# Interface mutations in a minibinder against a LysM domain-containing protein

The target is a LysM domain-containing protein from Pseudomonadota, and the sequence used here may represent a single domain of it.

Target sequence: MNIELLQPKPFDLVSSTIMLAGNAVAFEGTLSVSVSEGHDEITGFVTVGSTSIRQFQGTIAIPSDAAFQLSRLFVTVSDDTAGGGESPPPMVTVPVIYGPMILPDYVGFRNYTVQRGDSLSAIANRFYNDRSLFRVIQQANAHLVEDPNVIFPGQVLRIPVAD

The binding site spans loops, strands and a helical segment, and the binder is a helical miniprotein of 81 residues.

Starting binder sequence: IEMMKKLLEILKVLLETMEEMKEMGKDMDDGNSPPLSAILRRYNGKAAEILEEGLEEAENIDDAIEAVKKAIEALEEALAQ

A model of the two together, with the target as the first chain:
Amino acid sequence: MNIELLQPKPFDLVSSTIMLAGNAVAFEGTLSVSVSEGHDEITGFVTVGSTSIRQFQGTIAIPSDAAFQLSRLFVTVSDDTAGGGESPPPMVTVPVIYGPMILPDYVGFRNYTVQRGDSLSAIANRFYNDRSLFRVIQQANAHLVEDPNVIFPGQVLRIPVAD
Amino acid sequence: IEMMKKLLEILKVLLETMEEMKEMGKDMDDGNSPPLSAILRRYNGKAAEILEEGLEEAENIDDAIEAVKKAIEALEEALAQ
Repeated sequence: MNIELLQPKPFDLVSSTIMLAGNAVAFEGTLSVSVSEGHDEITGFVTVGSTSIRQFQGTIAIPSDAAFQLSRLFVTVSDDTAGGGESPPPMVTVPVIYGPMILPDYVGFRNYTVQRGDSLSAIANRFYNDRSLFRVIQQANAHLVEDPNVIFPGQVLRIPVAD
Repeated sequence: IEMMKKLLEILKVLLETMEEMKEMGKDMDDGNSPPLSAILRRYNGKAAEILEEGLEEAENIDDAIEAVKKAIEALEEALAQ
């Protein structure tokens, strides 16, 4: 398995910036990204491992002039530049719901870069005024945070927001 | 009231998407996004609880579809008041 996509999760309610995360290796360290509902398509790239599987994070932005006909989108990541046409390229497709088409103010997640001295409970207290909600952050970042007591400066966490 | 109608629309799109995946032979059952649950809870705690617990307990796409249907029913009941 060359591509494991851990974000977005199937059926995520996503914002205009879709956060991508997982573990992958691809030709020249580049995965192609496509977001489409079948009529319109947004394309992009994320950087992954080039010689071995590596953890990756990235984003793809849906421009304000996207002409989607449905709020259900498919997010596809693929190594479609690998090796030519002898076998199908590695790919993963995940269905998501494009929140801003229904809720124009929907944000979904904010990026937060872990600082020296942070803990998940302190971050939860900062964003939710409730230290016990550290599990909300942990679950949203399962690809990075297996033990809730172990986070490192420089990690970028997606913080679920309810506004 | 206006926000609950939009949340109902989102839940219906979620249901349709799950049914589409089922017809394609895909078995995806971990569909609850934390932001959707959080927003829903602000307007209807019963519907949010039904959705969160149902999706967490789901073992297959059919279980997930049932959870979403029950959450939709709860929200429709609230809107009918």

In the starting complex, binder helix 1 lies along a largely hydrophobic target surface formed by Phe11, Leu13, Phe74, Pro95, Ile97, Ile102 and Leu103, with Arg72 alongside. The following binder loop meets target Pro10 to Asp12, and helix 2 reaches a region that includes target Tyr106, Pro160 and Ala162.

All structures are computer models, and the effects on binding are predicted from them rather than measured. Each round makes a mutation in the template, meaning the best design so far, and only an improvement replaces that template.

## Helix 1 and the following loop

In round 1, what E9K does to predicted binding, relative to the template, is essentially nothing. Binder Glu9 rests against target Ile102, and lysine does the same. Since reversing the charge makes little difference, the contact probably relies on the aliphatic stem common to both side chains. The starting design remains the template.

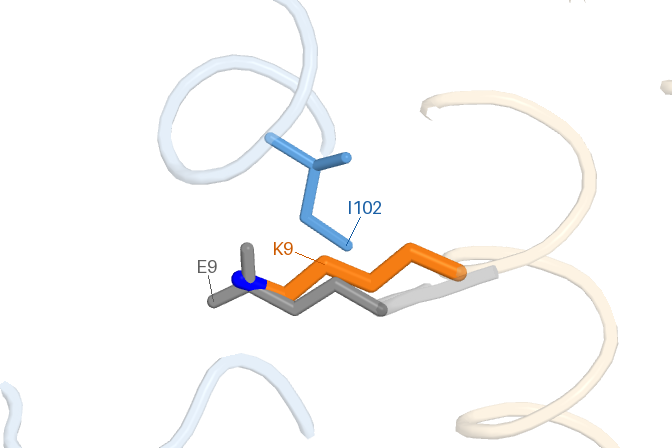
E9K beside target Ile102, with the old side chain in gray, the new one in orange and the target residue in blue. The close-ups each come from a single predicted structure, whose polar contacts are dashed; a bond that most other predictions lack is treated as absent in the text.

Round 2 concerns G31Y, and predicted binding holds. Gly31, in the binder loop, only grazes target Pro10 and Phe11, whereas tyrosine settles against Phe11. Nearby contacts appear, including a salt bridge from binder Asp30 to target Lys9, while binder Pro35 leaves target Tyr106. The added contacts bring no net benefit, and Gly31 stays.

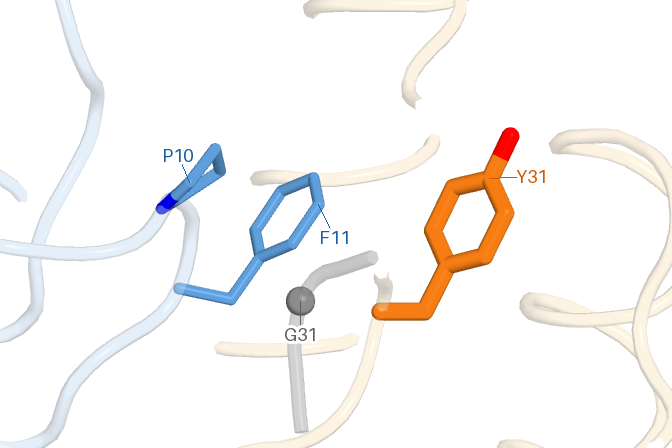
G31Y with target Pro10 and Phe11.

In round 3, the D30Y variant's engagement with the target is expected to remain steady. Binder Asp30 makes only glancing contact with target Lys9 and Pro10, and tyrosine reaches Phe11 instead. Here too, an extra aromatic ring against Phe11 offers no evident advantage, and the mutation is set aside.

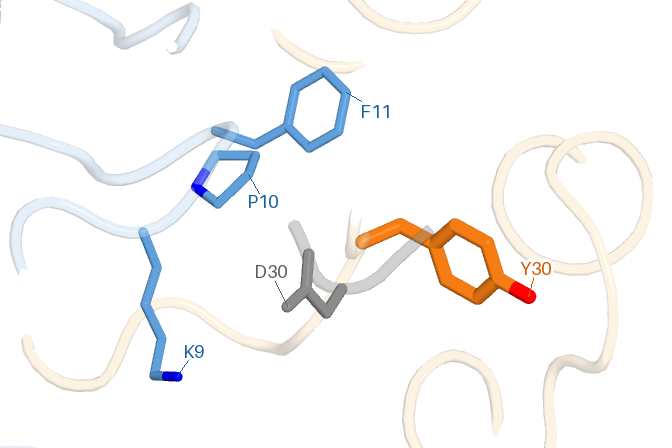
D30Y with target Lys9, Pro10 and Phe11.

The prediction for E20W in round 4 is severely impaired binding. Glu20, on binder helix 1, forms a salt bridge with target Arg72. Tryptophan gives this up and lies against target Phe74, which binder Met21 no longer reaches, while binder Met28 loses target Pro10 and Pro95. Both the missing charge pair and crowding by the large ring may contribute. The template keeps Glu20.

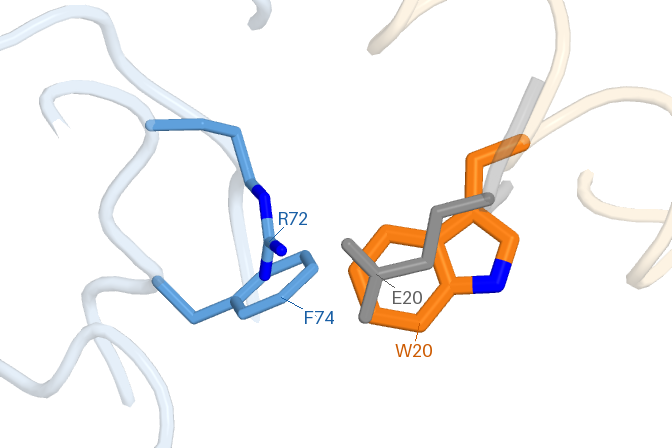
E20W with target Arg72 and Phe74.

With M18I in round 5, the binder is predicted to hold the target less firmly. Either side chain touches target Phe11, but in the variant binder Met28 loses target Pro10 and Pro95, and binder Pro35 loses target Tyr106. The stiffer, β-branched isoleucine may fit the ring less readily than flexible methionine, which is retained.

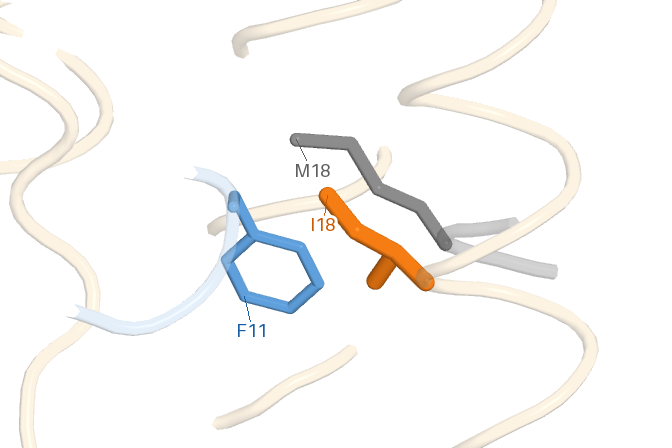
M18I with target Phe11.

In round 6, what L14I does to modelled binding is reduce it. Both isomers contact target Phe11 and Ile97. Further along helix 1, however, binder Thr17 loses target Pro95, and binder Met21 loses target Phe11 and Phe74. New helix 2 contacts with target Tyr128 and Leu133 do not compensate. Moving the branch closer to the backbone may alter how the helix sits, and Leu14 stays.

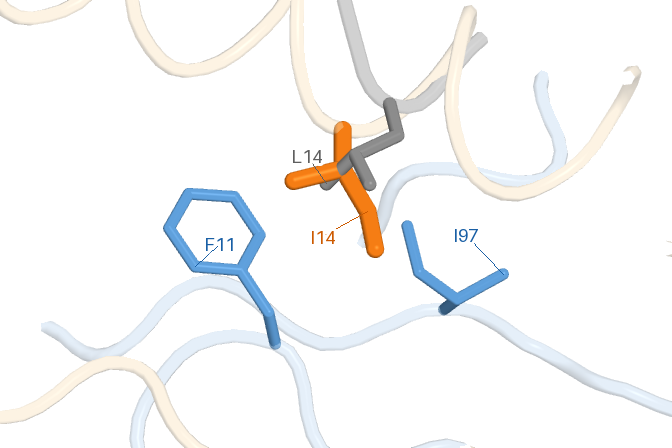
L14I with target Phe11 and Ile97.

Round 7 concerns M21L, and predicted binding worsens. Leucine preserves the contacts of binder Met21 with target Phe11, Phe74 and Pro95, so its direct partners do not explain the result. Binder Arg42 gains contact with target Ala162, but binder Met28 and Pro35 suffer the same losses as in round 5. The longer, unbranched methionine may fit this surface better, and it is kept.

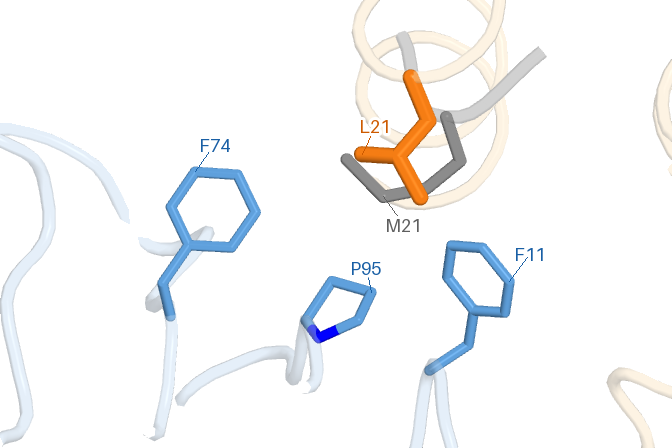
M21L with target Phe11, Phe74 and Pro95.

In round 8, the E20K variant's engagement with the target is expected to fade. Lysine lies against target Arg72 and Phe74 but replaces the salt bridge with a pair of like charges. A new bridge between binder Asp30 and target Lys9 does not make up the difference. Together with E20W, this suggests that position 20 needs its negative charge, and the template is unchanged.

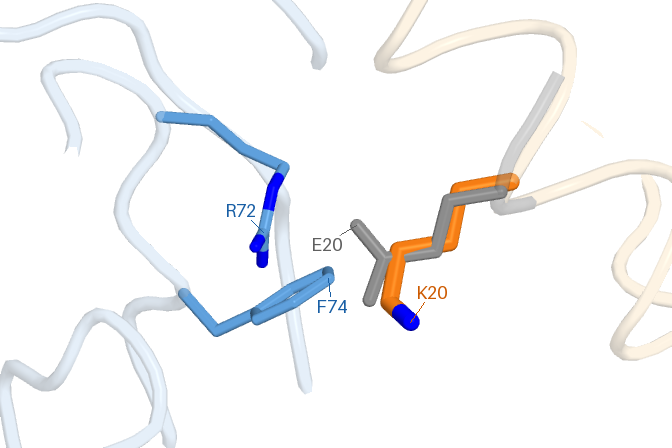
E20K with target Arg72 and Phe74.

The prediction for I10A in round 9 is impaired binding. Binder Ile10 spans target Leu13, Ile102 and Leu103, whereas alanine reaches only Ile102. Among other shifts, binder Met3 also loses Leu103. A methyl group is probably too small to cover this hydrophobic patch, and Ile10 stays.

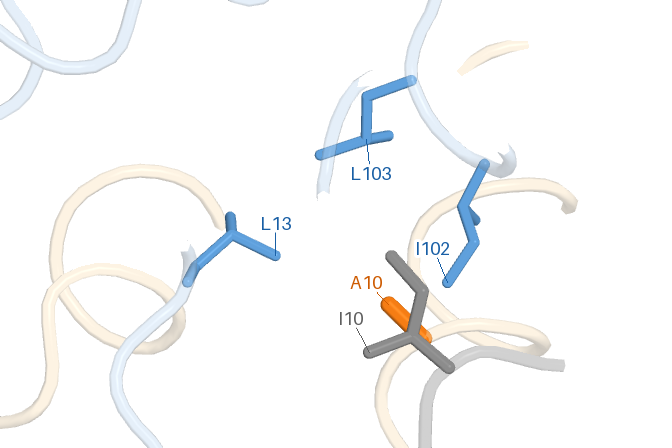
I10A with target Leu13, Ile102 and Leu103.

## Helix 2 and the edge of helix 1

With A38V in round 10, the binder is predicted to hold the target far more firmly. Ala38, on binder helix 2, scarcely reaches target Ala162, while valine nestles among Tyr128, Pro160, Val161 and Ala162. Its added methyl groups appear to fill an underused hydrophobic pocket. Hydrogen bonds also form from the binder Asn32 backbone to target Lys9 and from binder Ser33 to target Asp12, and binder Pro34 meets target Gln139. The A38V variant becomes the template.

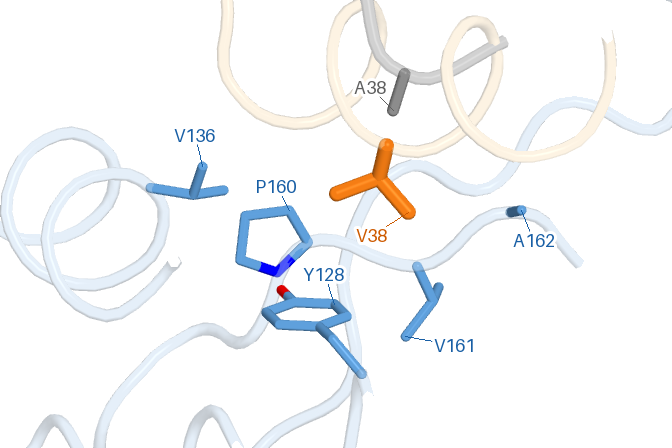
A38V with target Tyr128, Val136, Pro160, Val161 and Ala162.

In round 11, what I39L does to predicted binding, relative to the new template, is negligible. Leucine contacts target Tyr106 and Ala162 just as binder Ile39 does. Unlike position 14, this position seems to accept either branching pattern. Ile39 is retained.

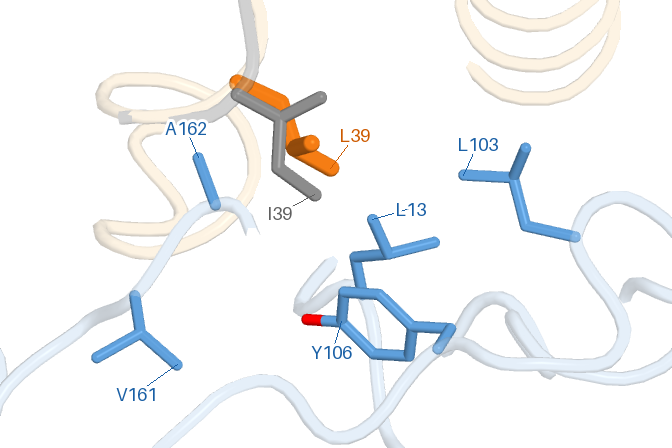
I39L with target Leu13, Leu103, Tyr106, Val161 and Ala162.

Round 12 concerns E9V, and computed binding holds. Valine maintains the contact with target Ile102, consistent with position 9 needing only some aliphatic surface. Binder Met28 loses target Pro10 and binder Ile61 loses target Phe11, at no apparent cost. The mutation is not carried forward.

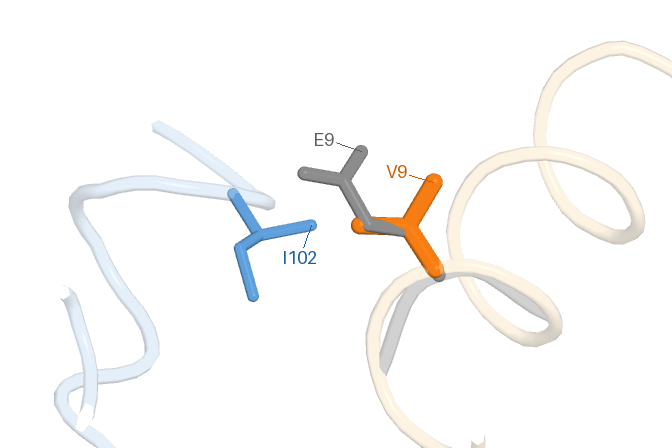
E9V with target Ile102.

## The junction of the loop and helix 2

In round 13, the L36Y variant's engagement with the target is expected to fade sharply. Like binder Leu36, tyrosine touches target Leu13, and it adds a hydrogen bond to the target Phe11 backbone. However, binder Ser33 loses its hydrogen bond to the Leu13 backbone, and binder Pro35 separates from target Tyr106 and Gly108. The ring is probably too bulky here and displaces its neighbors. Leu36 stays.

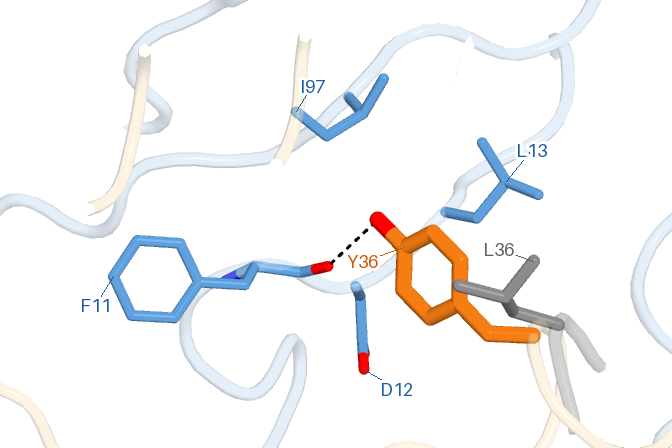
L36Y with target Phe11, Asp12, Leu13 and Ile97.

The prediction for S33N in round 14 is impaired binding. In the template, binder Ser33 sits against target Asp12 and hydrogen-bonds to both that residue and the target Leu13 backbone. Asparagine trades these interactions for a bond to the target Phe11 backbone, and binder Pro35 loses target Tyr106. The short serine appears better matched to the spacing of these polar groups, and it is kept.

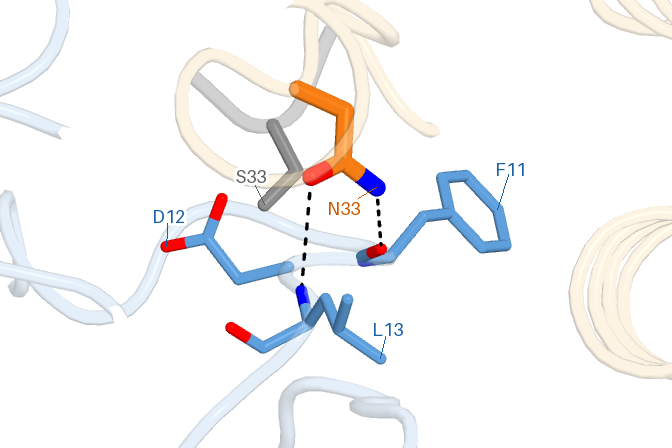
S33N with target Phe11, Asp12 and Leu13.

With P35G in round 15, the binder is predicted to hold the target more firmly. Binder Pro35 contacts target Tyr106, Gly108 and Phe109, and glycine exchanges these for a backbone hydrogen bond to target Asp12. Binder Asn32 gives up its hydrogen bond to target Lys9 and pairs backbone to backbone with target Pro10 and Asp12, while binder Pro34 leaves target Pro160. Glycine has the amide hydrogen that proline lacks and no side chain, which may let the two backbones approach more closely. The P35G/A38V design becomes the template.

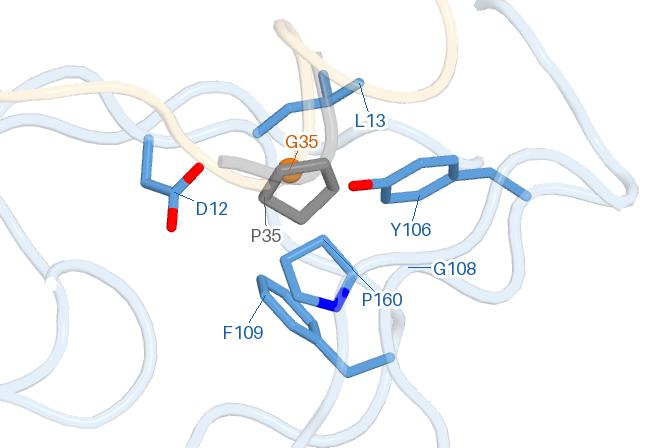
P35G with target Asp12, Leu13, Tyr106, Gly108, Phe109 and Pro160.

## The C-terminal part of helix 1 and the loop

In round 16, what M21Y does to modelled binding is reduce it. Tyrosine keeps target Phe11 and Pro95 but loses Phe74, which binder Glu20 and Met24 now touch. The backbone pairing of binder Asn32 disappears, as does the bond from binder Ser33 to target Leu13. Together with M21L, this points to a preference for a slender, flexible side chain. Met21 stays.

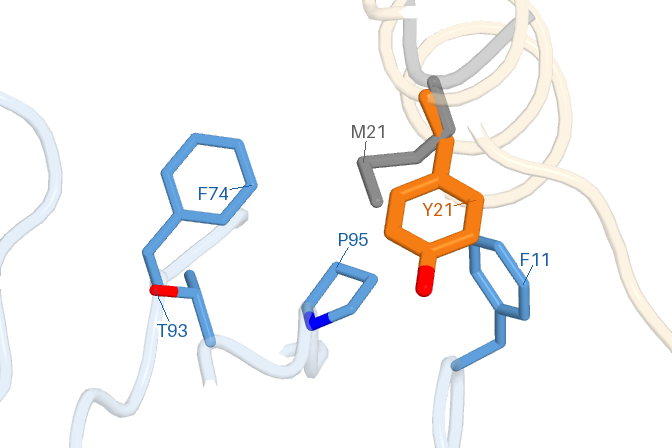
M21Y with target Phe11, Phe74, Thr93 and Pro95.

Round 17 concerns M28E, and predicted binding worsens. Met28, in the binder loop, lies against target Phe11, whereas glutamate finds no lasting partner on the target. A carboxylate probably favors water over this aromatic surface, leaving the ring less covered. The template keeps Met28.

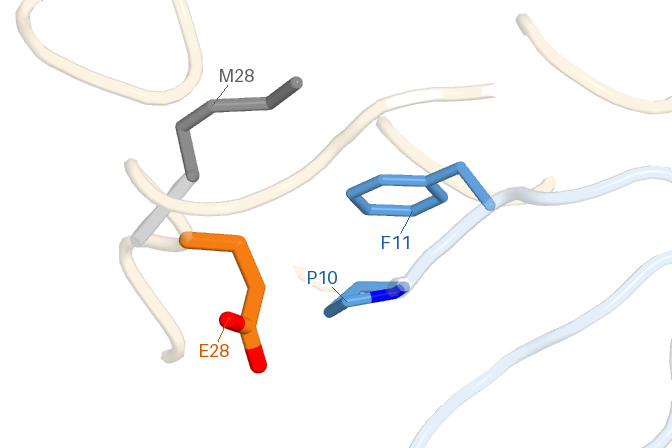
M28E with target Pro10 and Phe11.

In round 18, the E16A variant's engagement with the target is expected to remain steady. Neither glutamate nor alanine at this helix 1 position makes a persistent target contact, and both suit a helix. The mutation is not adopted.

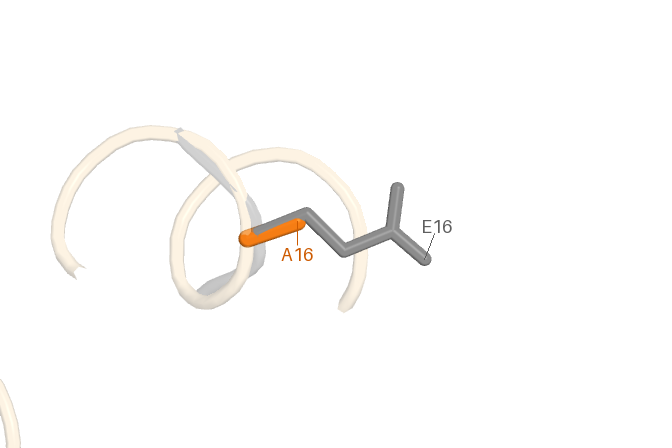
E16A, with no target residue near enough to be drawn.

## The complete interface

The best design is P35G/A38V, which is predicted to bind far better than the starting design and has a confidently modelled interface.

Final binder sequence: IEMMKKLLEILKVLLETMEEMKEMGKDMDDGNSPGLSVILRRYNGKAAEILEEGLEEAENIDDAIEAVKKAIEALEEALAQ

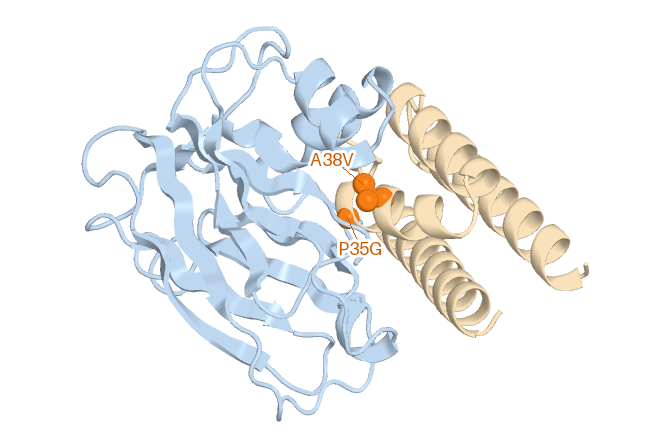
The final complex, with the target in pale blue, the binder in pale orange and the side chains that differ from the start as orange spheres.

The predictions favor a binder that covers the target's hydrophobic surface with closely fitting side chains: Ile10 against target Leu13, Ile102 and Leu103, and binder Leu14, Met18, Met21 and Met28 around target Phe11. They also favor an acidic residue at binder position 20, opposite target Arg72. On helix 2, they favor valine at position 38, against target Tyr128 and Pro160 to Ala162, and leucine at position 36, against target Leu13. Near target Asp12, they favor the small binder residues Ser33 and Gly35, which allow close hydrogen bonding.

The changes to avoid, according to the same predictions, are shrinking binder position 10, introducing β-branching at 14 or 18, removing the negative charge at 20, replacing Met21 with leucine or tyrosine, placing an acid at 28, and enlarging 33 or 36. Binder positions 9, 16, 30, 31 and 39 tolerate the substitutions tried, but show no predicted gain from them.